# Reshaping an antibody interface against an IS110-like transposase domain

The target is an Enterobacteriaceae protein containing a transposase IS110-like N-terminal domain: MSVSNQRCAGIDVSKSTLDIAISNIAQSFTVPNEDGGFIQILKELKRNETQLILMEASGGLESGVAGYLQSEGFNVVVINPRQARDFARAMGYLDKTDQI

The starting binder is an antibody Fv: VH: QVQLQQSDAELVKPGASVKISCKASGYNFVLDQMHWAKQKPEQGLEWIGYILPLNDETKYNEKFKGKATLTADKSSSTAYMQLNSLTSEDSAVYFCKRAPIDHWGQGTTLTVSS VL: DIQMTQSPASLSVSVGETVTITCRASENIKYHLAWYQQKQGKSPQLLVYAASVLADGVPSRFSGSGSGTQYSLKINSLQSEDFGSYYCQHLYTLPLTFGGGTRLEIK

This is the structural model for those sequences.
């Protein structure tokens, strides 16, 4: 069975910015780590039919964007970097996530 | 292209139970929430709850706890809603809806007649 | 539970007019608001999400706005195909309550 409709995204969380890469989209993008940025992320995730969101735990800096996306119904996984790569390999979703 | 195909209209007697299905195609069924909503002809929409097929997590509107039970069959990409102890107040159109990427089923009309 | 008060309940307007529909939430919903259009006998269709972002394929005469507890859907230069019912829904906390709806009739 094909998984061609699956879409995954990685979010690299910083104090002031969020960097987003969506699978099958060559260009990543950056937004502020605040409500306006969260809305921009949501827009791009919906337009690209993204189903799975991965981010690293970042001392609570991730809680705003994670909570925002979870309220909108996205499947958000917050894990440490080692678990992210092991999880992605096991799930087969993120062959190209090395750039995040 | 994403499709949510709901089961046919149902005519049932008070006190019975019914199970409405919503078959998904065109996306990974397991990774997105499936929501359900009720709509009476002269009234607005009511949110019933959702299931996440990945882990069978369900959340319900308190109004529908005990009335509705949400399940999912991952192998057939089908979500189900069972309605118990039916009364005329349960007569409505019921919709399934994918979230967060919005797609709606066509609706299933339930008529409960004494 | 967060209550969504939608107004007006119904509205009769002419093609070319501008219409504003409002939803008031009983608590701050932090832009977690969607607007739907439902034509008679059909499923609802998403118009606006995150209070202000148009869904793909929605004409630019539709716009959403608002913050906190007060949100609006505006339709500029109404077209004959815009008649039907409109609903808001908050997506902030469970339960995900809908507004009572607005029936828009074209005269």
């Amino acid at each position: 069975m094909s998984v061609s409709n699956q879409r995954c995204a990685g979010i690299d969380v910083s104090k002031s910015t969020l960097d987003i890469a969506i699978s099958n989209i060559a260009q990543s993008f950056t937004v502020p780590n605040e409500d306006g940025g969260f809305i921009q992320i949501l827009k791009e995730l919906k337009r690209n039919e993204t189903q799975l969101i991965l981010m690293e735990a970042s001392g609570g800096l991730e809680s705003g964007v994670a909570g925002y996306l979870q309220s909108e119904g996205f499947n958000v996984v917050v894990i440490n970097p080692r678990q992210a790569r092991d999880f992605a390999r096991a799930m087969g979703y993120l062959d190209k996530t090395d750039q995040i | 292209q994403v499709q949510l195909q709901q089961s046919d209209a149902e005519l049932v007697k008070p006190g019975a139970s019914v199970k409405i299905s919503c078959k998904a195609s065109g996306y990974n069924f397991v990774l997105d929430q499936m929501h359900w909503a009720k709509q009476k002809p002269e009234q607005g929409l009511e949110w019933i709850g959702y299931i996440l097929p990945l882990n069978d997590e369900t959340k319900y509107n308190e109004k529908f706890k005990g009335k509705a039970t949400l399940t999912a069959d991952k192998s057939s990409s089908t979500a189900y809603m069972q309605l118990n102890s039916l009364t005329s107040e349960d007569s409505a159109v019921y919709f399934c809806k994918r979230a967060p990427i919005d797609h709606w089923g066509q609706g299933t009309t339930l008529t409960v007649s004494s | 539970d967060i209550q969504m008060t939608q107004s007006p309940a119904s509205l009769s307007v002419s093609v070319g007019e501008t219409v504003t529909i409002t939803c008031r939430a009983s608590e701050n919903i932090k832009y977690h608001l969607a607007w739907y259009q439902q034509k008679q006998g059909k499923s609802p269709q998403l118009l606006v999400y995150a209070a202000s972002v148009l869904a793909d394929g929605v004409p630019s005469r539709f716009s959403g706005s608002g913050s906190g507890t007060q949100y609006s859907l505006k339709i500029n230069s109404l077209q004959s195909e815009d008649f039907g019912s409109y609903y808001c829904q908050h997506l902030y906390t469970l339960p995900l309550t809908f507004g009572g709806g607005t029936r828009l009739e074209i005269k």

The site spans two helical stretches of the target, around D35 to K46 and Y68 to E72, plus loop residues Q6, E49 to Q51 and G73 to N75. The antibody's light chain mostly faces the helices, and its heavy chain mostly faces the loops. Numbering is sequential along each chain, not by an antibody scheme.

Structures and outcomes here are computed, not measured: each binding change reflects how a structure prediction model scores the interface. Every variant is built on and compared with the best design so far, called the reference.

## Heavy-chain L31P

Heavy-chain L31, in CDR-H1, rests against target Q6 and Q51. With proline here, the variant scores about level with the reference, so leucine stays. Proline keeps the Q51 contact but loses Q6, and light-chain Y49 slips off target K43, apparently at little cost.

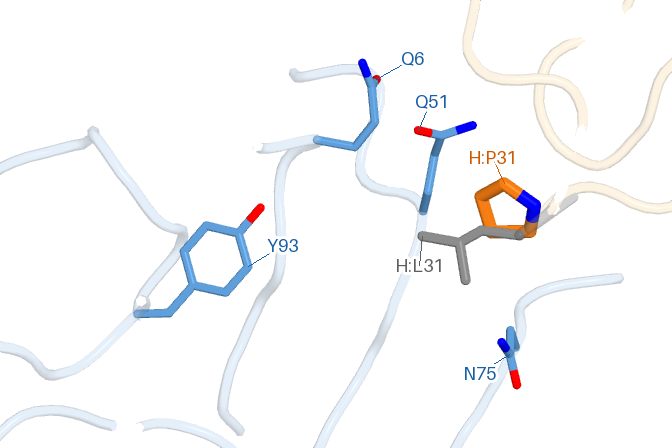
Heavy-chain L31P near target Q6, Q51 and N75, with the old side chain gray, the new one orange and target residues blue. Each close-up shows one of several predicted models, with close polar atoms joined by dashes; the description keeps to bonds found in a majority of the models.

## Heavy-chain Y27F

Also in CDR-H1, heavy-chain Y27 only grazes target Q51. Phenylalanine leaves the score essentially unchanged and is not kept. Its contact is just as marginal, suggesting that the tyrosine hydroxyl does little for the interface.

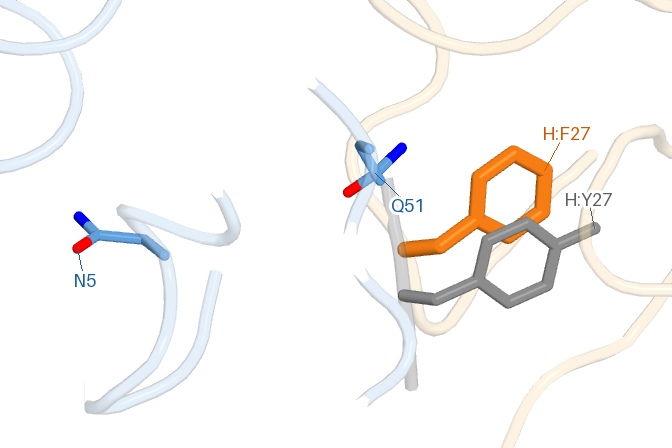
Heavy-chain Y27F beside target N5 and Q51.

## Light-chain L91S

Light-chain L91, in CDR-L3, brushes target S71 and E72. The serine variant scores above the reference and replaces it. Serine forms a hydrogen bond to E72, and a small hydroxyl group is probably a better neighbor for that carboxylate than a loosely placed hydrocarbon.

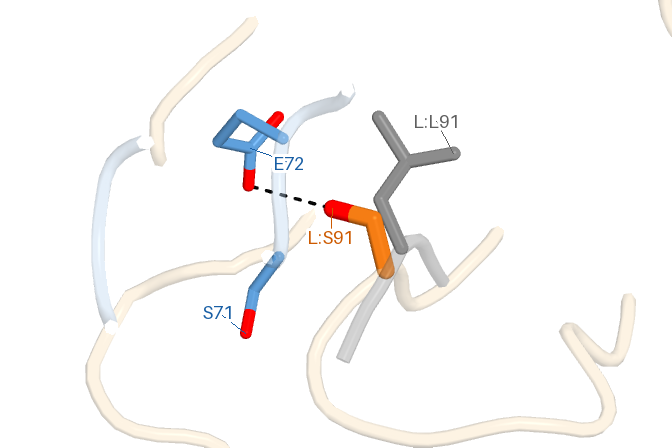
Light-chain L91S with target S71 and E72.

## Light-chain Y49W

The framework residue light-chain Y49 lies against L42, K43 and K46 on a target helix. Tryptophan scores far below the reference and is dropped. It touches the same residues, so the contacts do not explain the fall. The larger ring may simply fit this surface less well.

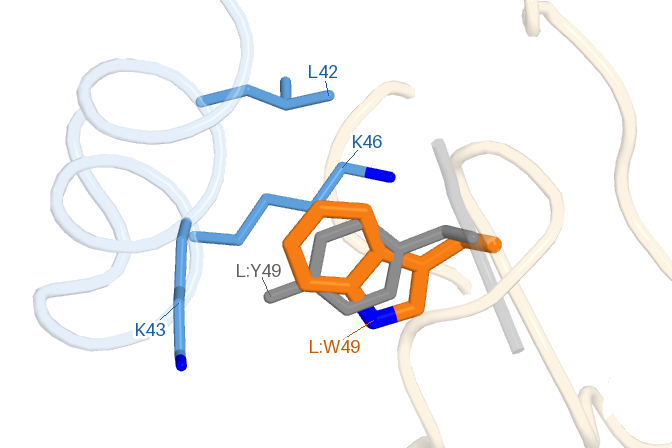
Light-chain Y49W against target L42, K43 and K46.

## Heavy-chain P100Y

In CDR-H3, heavy-chain P100 nestles against target G73 and F74, while its backbone hydrogen-bonds to target K46. Substituting tyrosine puts the score far below the reference, and proline stays.

Tyrosine retains the K46 bond and F74 contact, leaves G73, and reaches target T50 and Q51, bonding to their backbone. Meanwhile, target S71 trades a hydrogen bond with the light-chain Y92 backbone for one with light-chain H32. The new bonds probably cannot make up for proline's compact fit and its restraint on the loop.

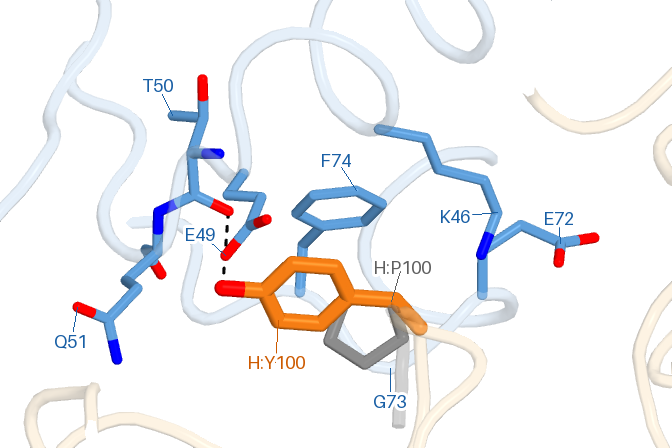
Heavy-chain P100Y among target K46, T50, Q51, G73 and F74.

## Heavy-chain Q33A

Heavy-chain Q33, in CDR-H1, sits against target G73. Trimmed to alanine, it scores far below the reference, so the substitution is discarded. Alanine has no stable contact with the target, and the light-chain Y92 backbone loses its bond to target S71. Because glycine has no side chain to offer, the binder probably needs glutamine's reach and shape to meet the target's backbone here.

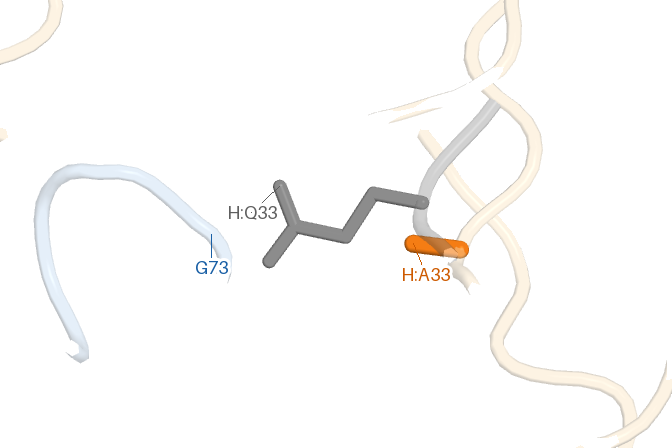
Heavy-chain Q33A opposite target G73.

## Light-chain Y49D

This variant puts aspartate in place of light-chain Y49, whose ring covers target L42, K43 and K46. It scores far below the reference and is set aside.

Aspartate forms a salt bridge with K46, but abandons L42 and K43 and brings its negative charge close to target E72. The pose shifts, adding contacts with target D35, Q70 and N75 while breaking the bond between the heavy-chain P100 backbone and K46. Lost packing and charge repulsion likely outweigh the salt bridge. Together with the tryptophan result, this suggests a spot closely matched to tyrosine.

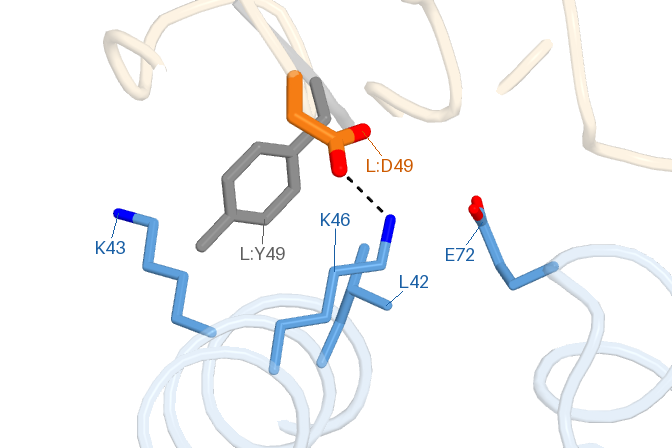
Light-chain Y49D with target L42, K43, K46 and E72.

## Heavy-chain I101F

Heavy-chain I101, in CDR-H3, leans on target E49. Phenylalanine lifts the score above the reference and is carried forward alongside light-chain L91S. The ring still meets E49 and now also touches target K46, T50 and F74. The benefit plausibly comes from reaching past E49 toward the end of the helix at K46, which the shorter, branched isoleucine does not engage.

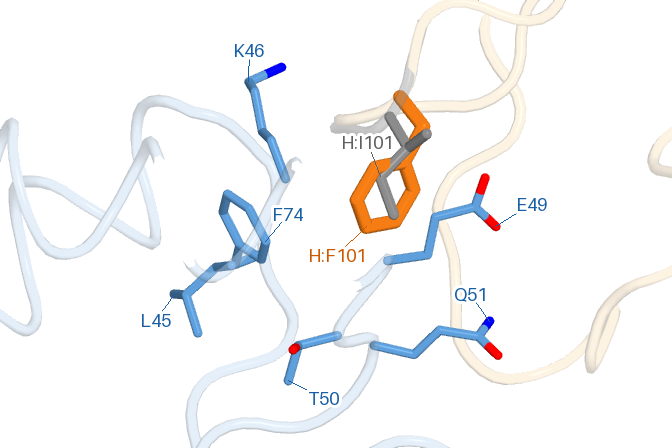
Heavy-chain I101F among target K46, E49, T50 and F74.

## Heavy-chain D32S

Heavy-chain D32, in CDR-H1, both presses against target Q51 and hydrogen-bonds to it. The serine variant scores below the reference, so aspartate remains.

Serine keeps a hydrogen bond but loses the packing. Also gone are the heavy-chain N28 backbone bond to Q51 and the salt bridge from heavy-chain R98 to target E49. Heavy-chain F101 gains contact with Q51, and light-chain Y31 with target D35, evidently without compensating. Aspartate seems to help organize a polar network that extends beyond its own contacts.

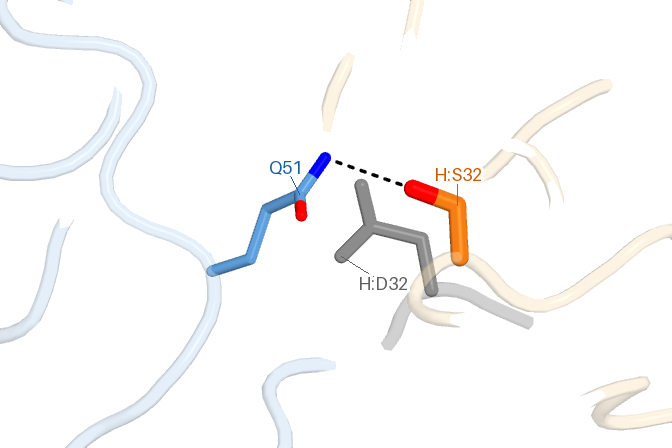
Heavy-chain D32S next to target Q51.

## Light-chain L96R

Light-chain L96, in CDR-L3, makes no consistent contact with the target. With arginine in its place, the variant scores above the reference and becomes the new one.

Arginine hydrogen-bonds to the backbone of target S71 and E72, and light-chain Y31 picks up contact with target D35. Backbone carbonyls at the end of a helix often lack partners, so a long, positively charged donor is likely a good match here.

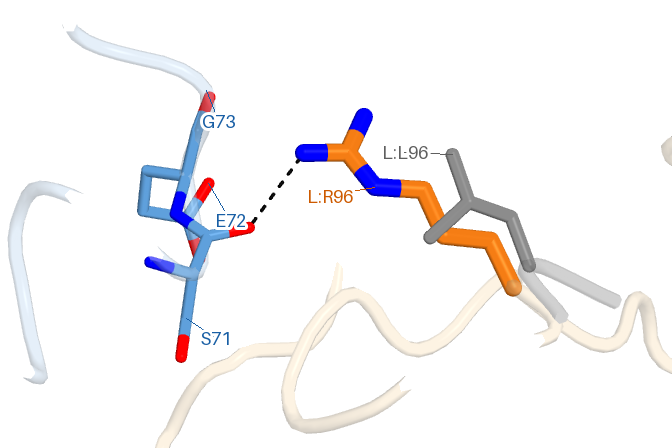
Light-chain L96R with target S71, E72 and G73.

## Heavy-chain Q33K

Here lysine replaces heavy-chain Q33, the glutamine resting on target G73. The score falls below the reference, and glutamine is retained. Lysine only skims target Q70, G73 and F74. Since both alanine and lysine loosen the G73 contact, a close fit by the neutral amide appears to matter more than length alone.

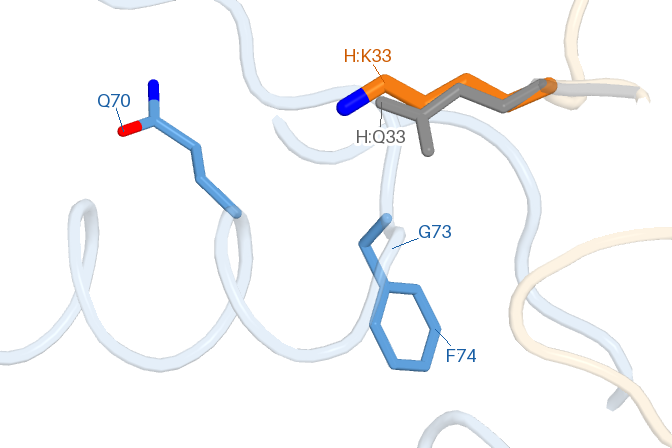
Heavy-chain Q33K near target Q70, G73 and F74, with the old binder laid onto the new pose.

## Heavy-chain F101Y

Heavy-chain F101 contacts target K46, E49, T50 and F74, and tyrosine adds a hydroxyl to its ring. The variant scores on a par with the reference and is not adopted. Tyrosine preserves those contacts and bonds to the backbone of target L45 and T50, while light-chain Y31 loses target D35. The new bonds may do little more than repay the cost of taking the hydroxyl out of water.

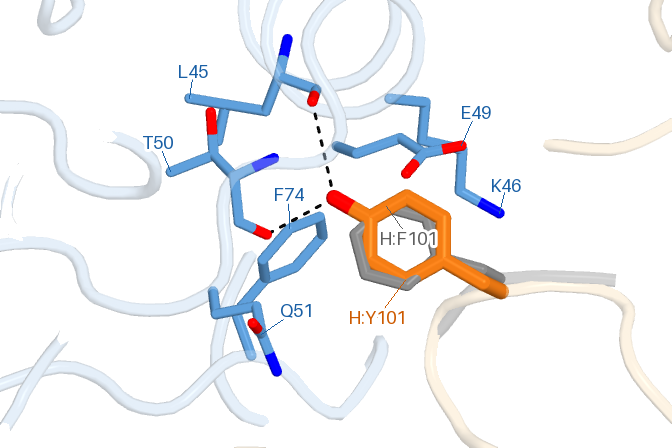
Heavy-chain F101Y among target L45, K46, E49, T50 and F74.

## Heavy-chain F101Q

Glutamine removes the heavy-chain F101 ring from its place among target K46, E49, T50 and F74. The score holds roughly steady, and phenylalanine stays. Glutamine keeps close contact with E49 and hydrogen-bonds to the K46 backbone. An aromatic ring therefore seems optional, with a well-placed polar bond able to stand in for broader packing.

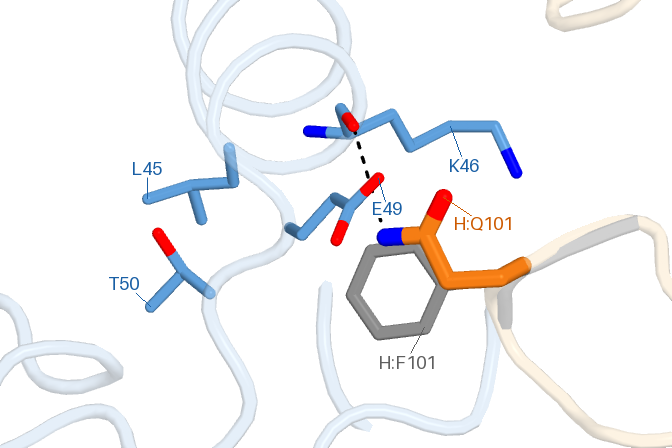
Heavy-chain F101Q near target L45, K46, E49 and T50, with the old binder laid onto the new pose.

## Heavy-chain F101K

Lysine brings a positive charge to heavy-chain position 101, where phenylalanine lies against both target K46 and E49. This variant scores below the reference and is not kept.

Like glutamine, lysine touches E49 and bonds to the K46 backbone. It also forms a salt bridge with E49, but the pose shifts. That shift, or the cost of confining a charge near another lysine, may outweigh the attraction.

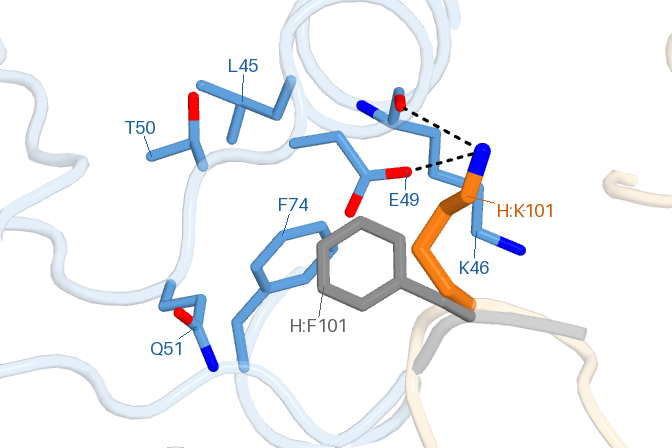
Heavy-chain F101K with target K46, E49, T50 and F74.

## Heavy-chain A99N

Heavy-chain A99, in CDR-H3, makes only glancing contact with target G73. Asparagine scores about the same as the reference, which stands. It adds a hydrogen bond to the backbone of target E72, perhaps of little value because light-chain R96 already bonds there.

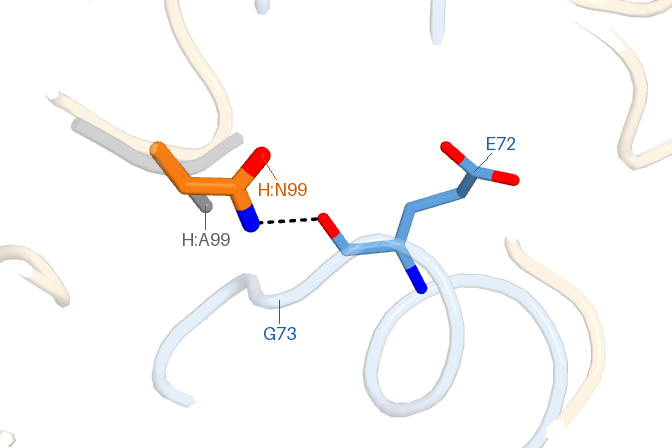
Heavy-chain A99N beside target E72 and G73.

## Heavy-chain L31T

Threonine offers a smaller, polar alternative to heavy-chain L31, which touches target Q6 and Q51. The score hardly moves, so the reference is unchanged. Threonine hydrogen-bonds to Q51, and heavy-chain F101 gains contact with it too. However, Q51 loses its bond to the heavy-chain N28 backbone and its packing with heavy-chain D32, in what looks like an even trade.

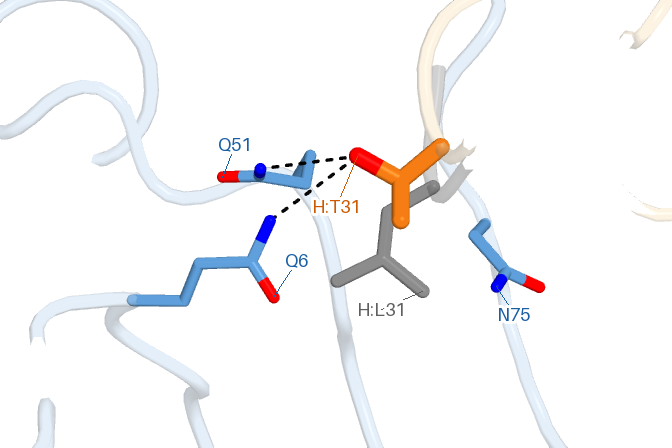
Heavy-chain L31T near target Q6, Q51 and N75.

## Heavy-chain L31M

Methionine puts a more flexible side chain where heavy-chain L31 meets target Q6 and Q51. The variant roughly ties with the reference, and leucine remains. Methionine lies against Q51, gives up Q6, and bonds through its backbone to target N75. With proline and threonine scoring similarly, this position appears tolerant of quite different chemistry.

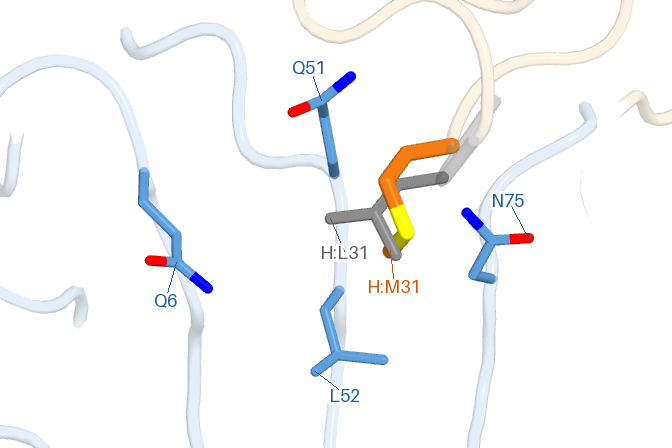
Heavy-chain L31M with target Q6, Q51, L52 and N75.

## Light-chain L91S and L96R with heavy-chain I101F

The best design carries these three substitutions and scores far above the starting antibody, with a confidently predicted interface: VH: QVQLQQSDAELVKPGASVKISCKASGYNFVLDQMHWAKQKPEQGLEWIGYILPLNDETKYNEKFKGKATLTADKSSSTAYMQLNSLTSEDSAVYFCKRAPFDHWGQGTTLTVSS VL: DIQMTQSPASLSVSVGETVTITCRASENIKYHLAWYQQKQGKSPQLLVYAASVLADGVPSRFSGSGSGTQYSLKINSLQSEDFGSYYCQHSYTLPRTFGGGTRLEIK

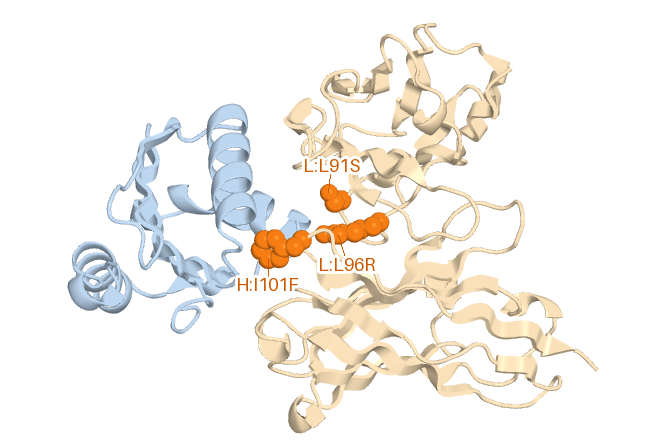
The whole final complex, with the target pale blue, the binder pale orange and the side chains that differ from the start as orange spheres.

## What this target wants from a binder

The predictions favor hydrogen-bond donors around target S71 and E72. A small serine at light-chain 91 meets the glutamate, and a long arginine at light-chain 96 reaches the backbone. Each replaces a leucine that made little or no contact.

At heavy-chain 101, they favor an uncharged side chain that reaches both target E49 and K46. Phenylalanine, tyrosine and glutamine serve about equally, while isoleucine and lysine score lower.

The modelled interface also depends on residues present from the start: light-chain Y49 against the target helix at L42, K43 and K46, heavy-chain P100 and Q33 close to target G73, and heavy-chain D32 in the polar network around target Q51. Heavy-chain 31 is much more forgiving, and heavy-chain 27 does without its hydroxyl.

For predicted binding, avoid enlarging light-chain Y49 or heavy-chain P100, shortening heavy-chain D32 or Q33, or putting lysine at heavy-chain 33. Avoid trading a well-seated ring for a salt bridge, too: at both light-chain 49 and heavy-chain 101, the bridge forms, but the pose shifts and the score falls.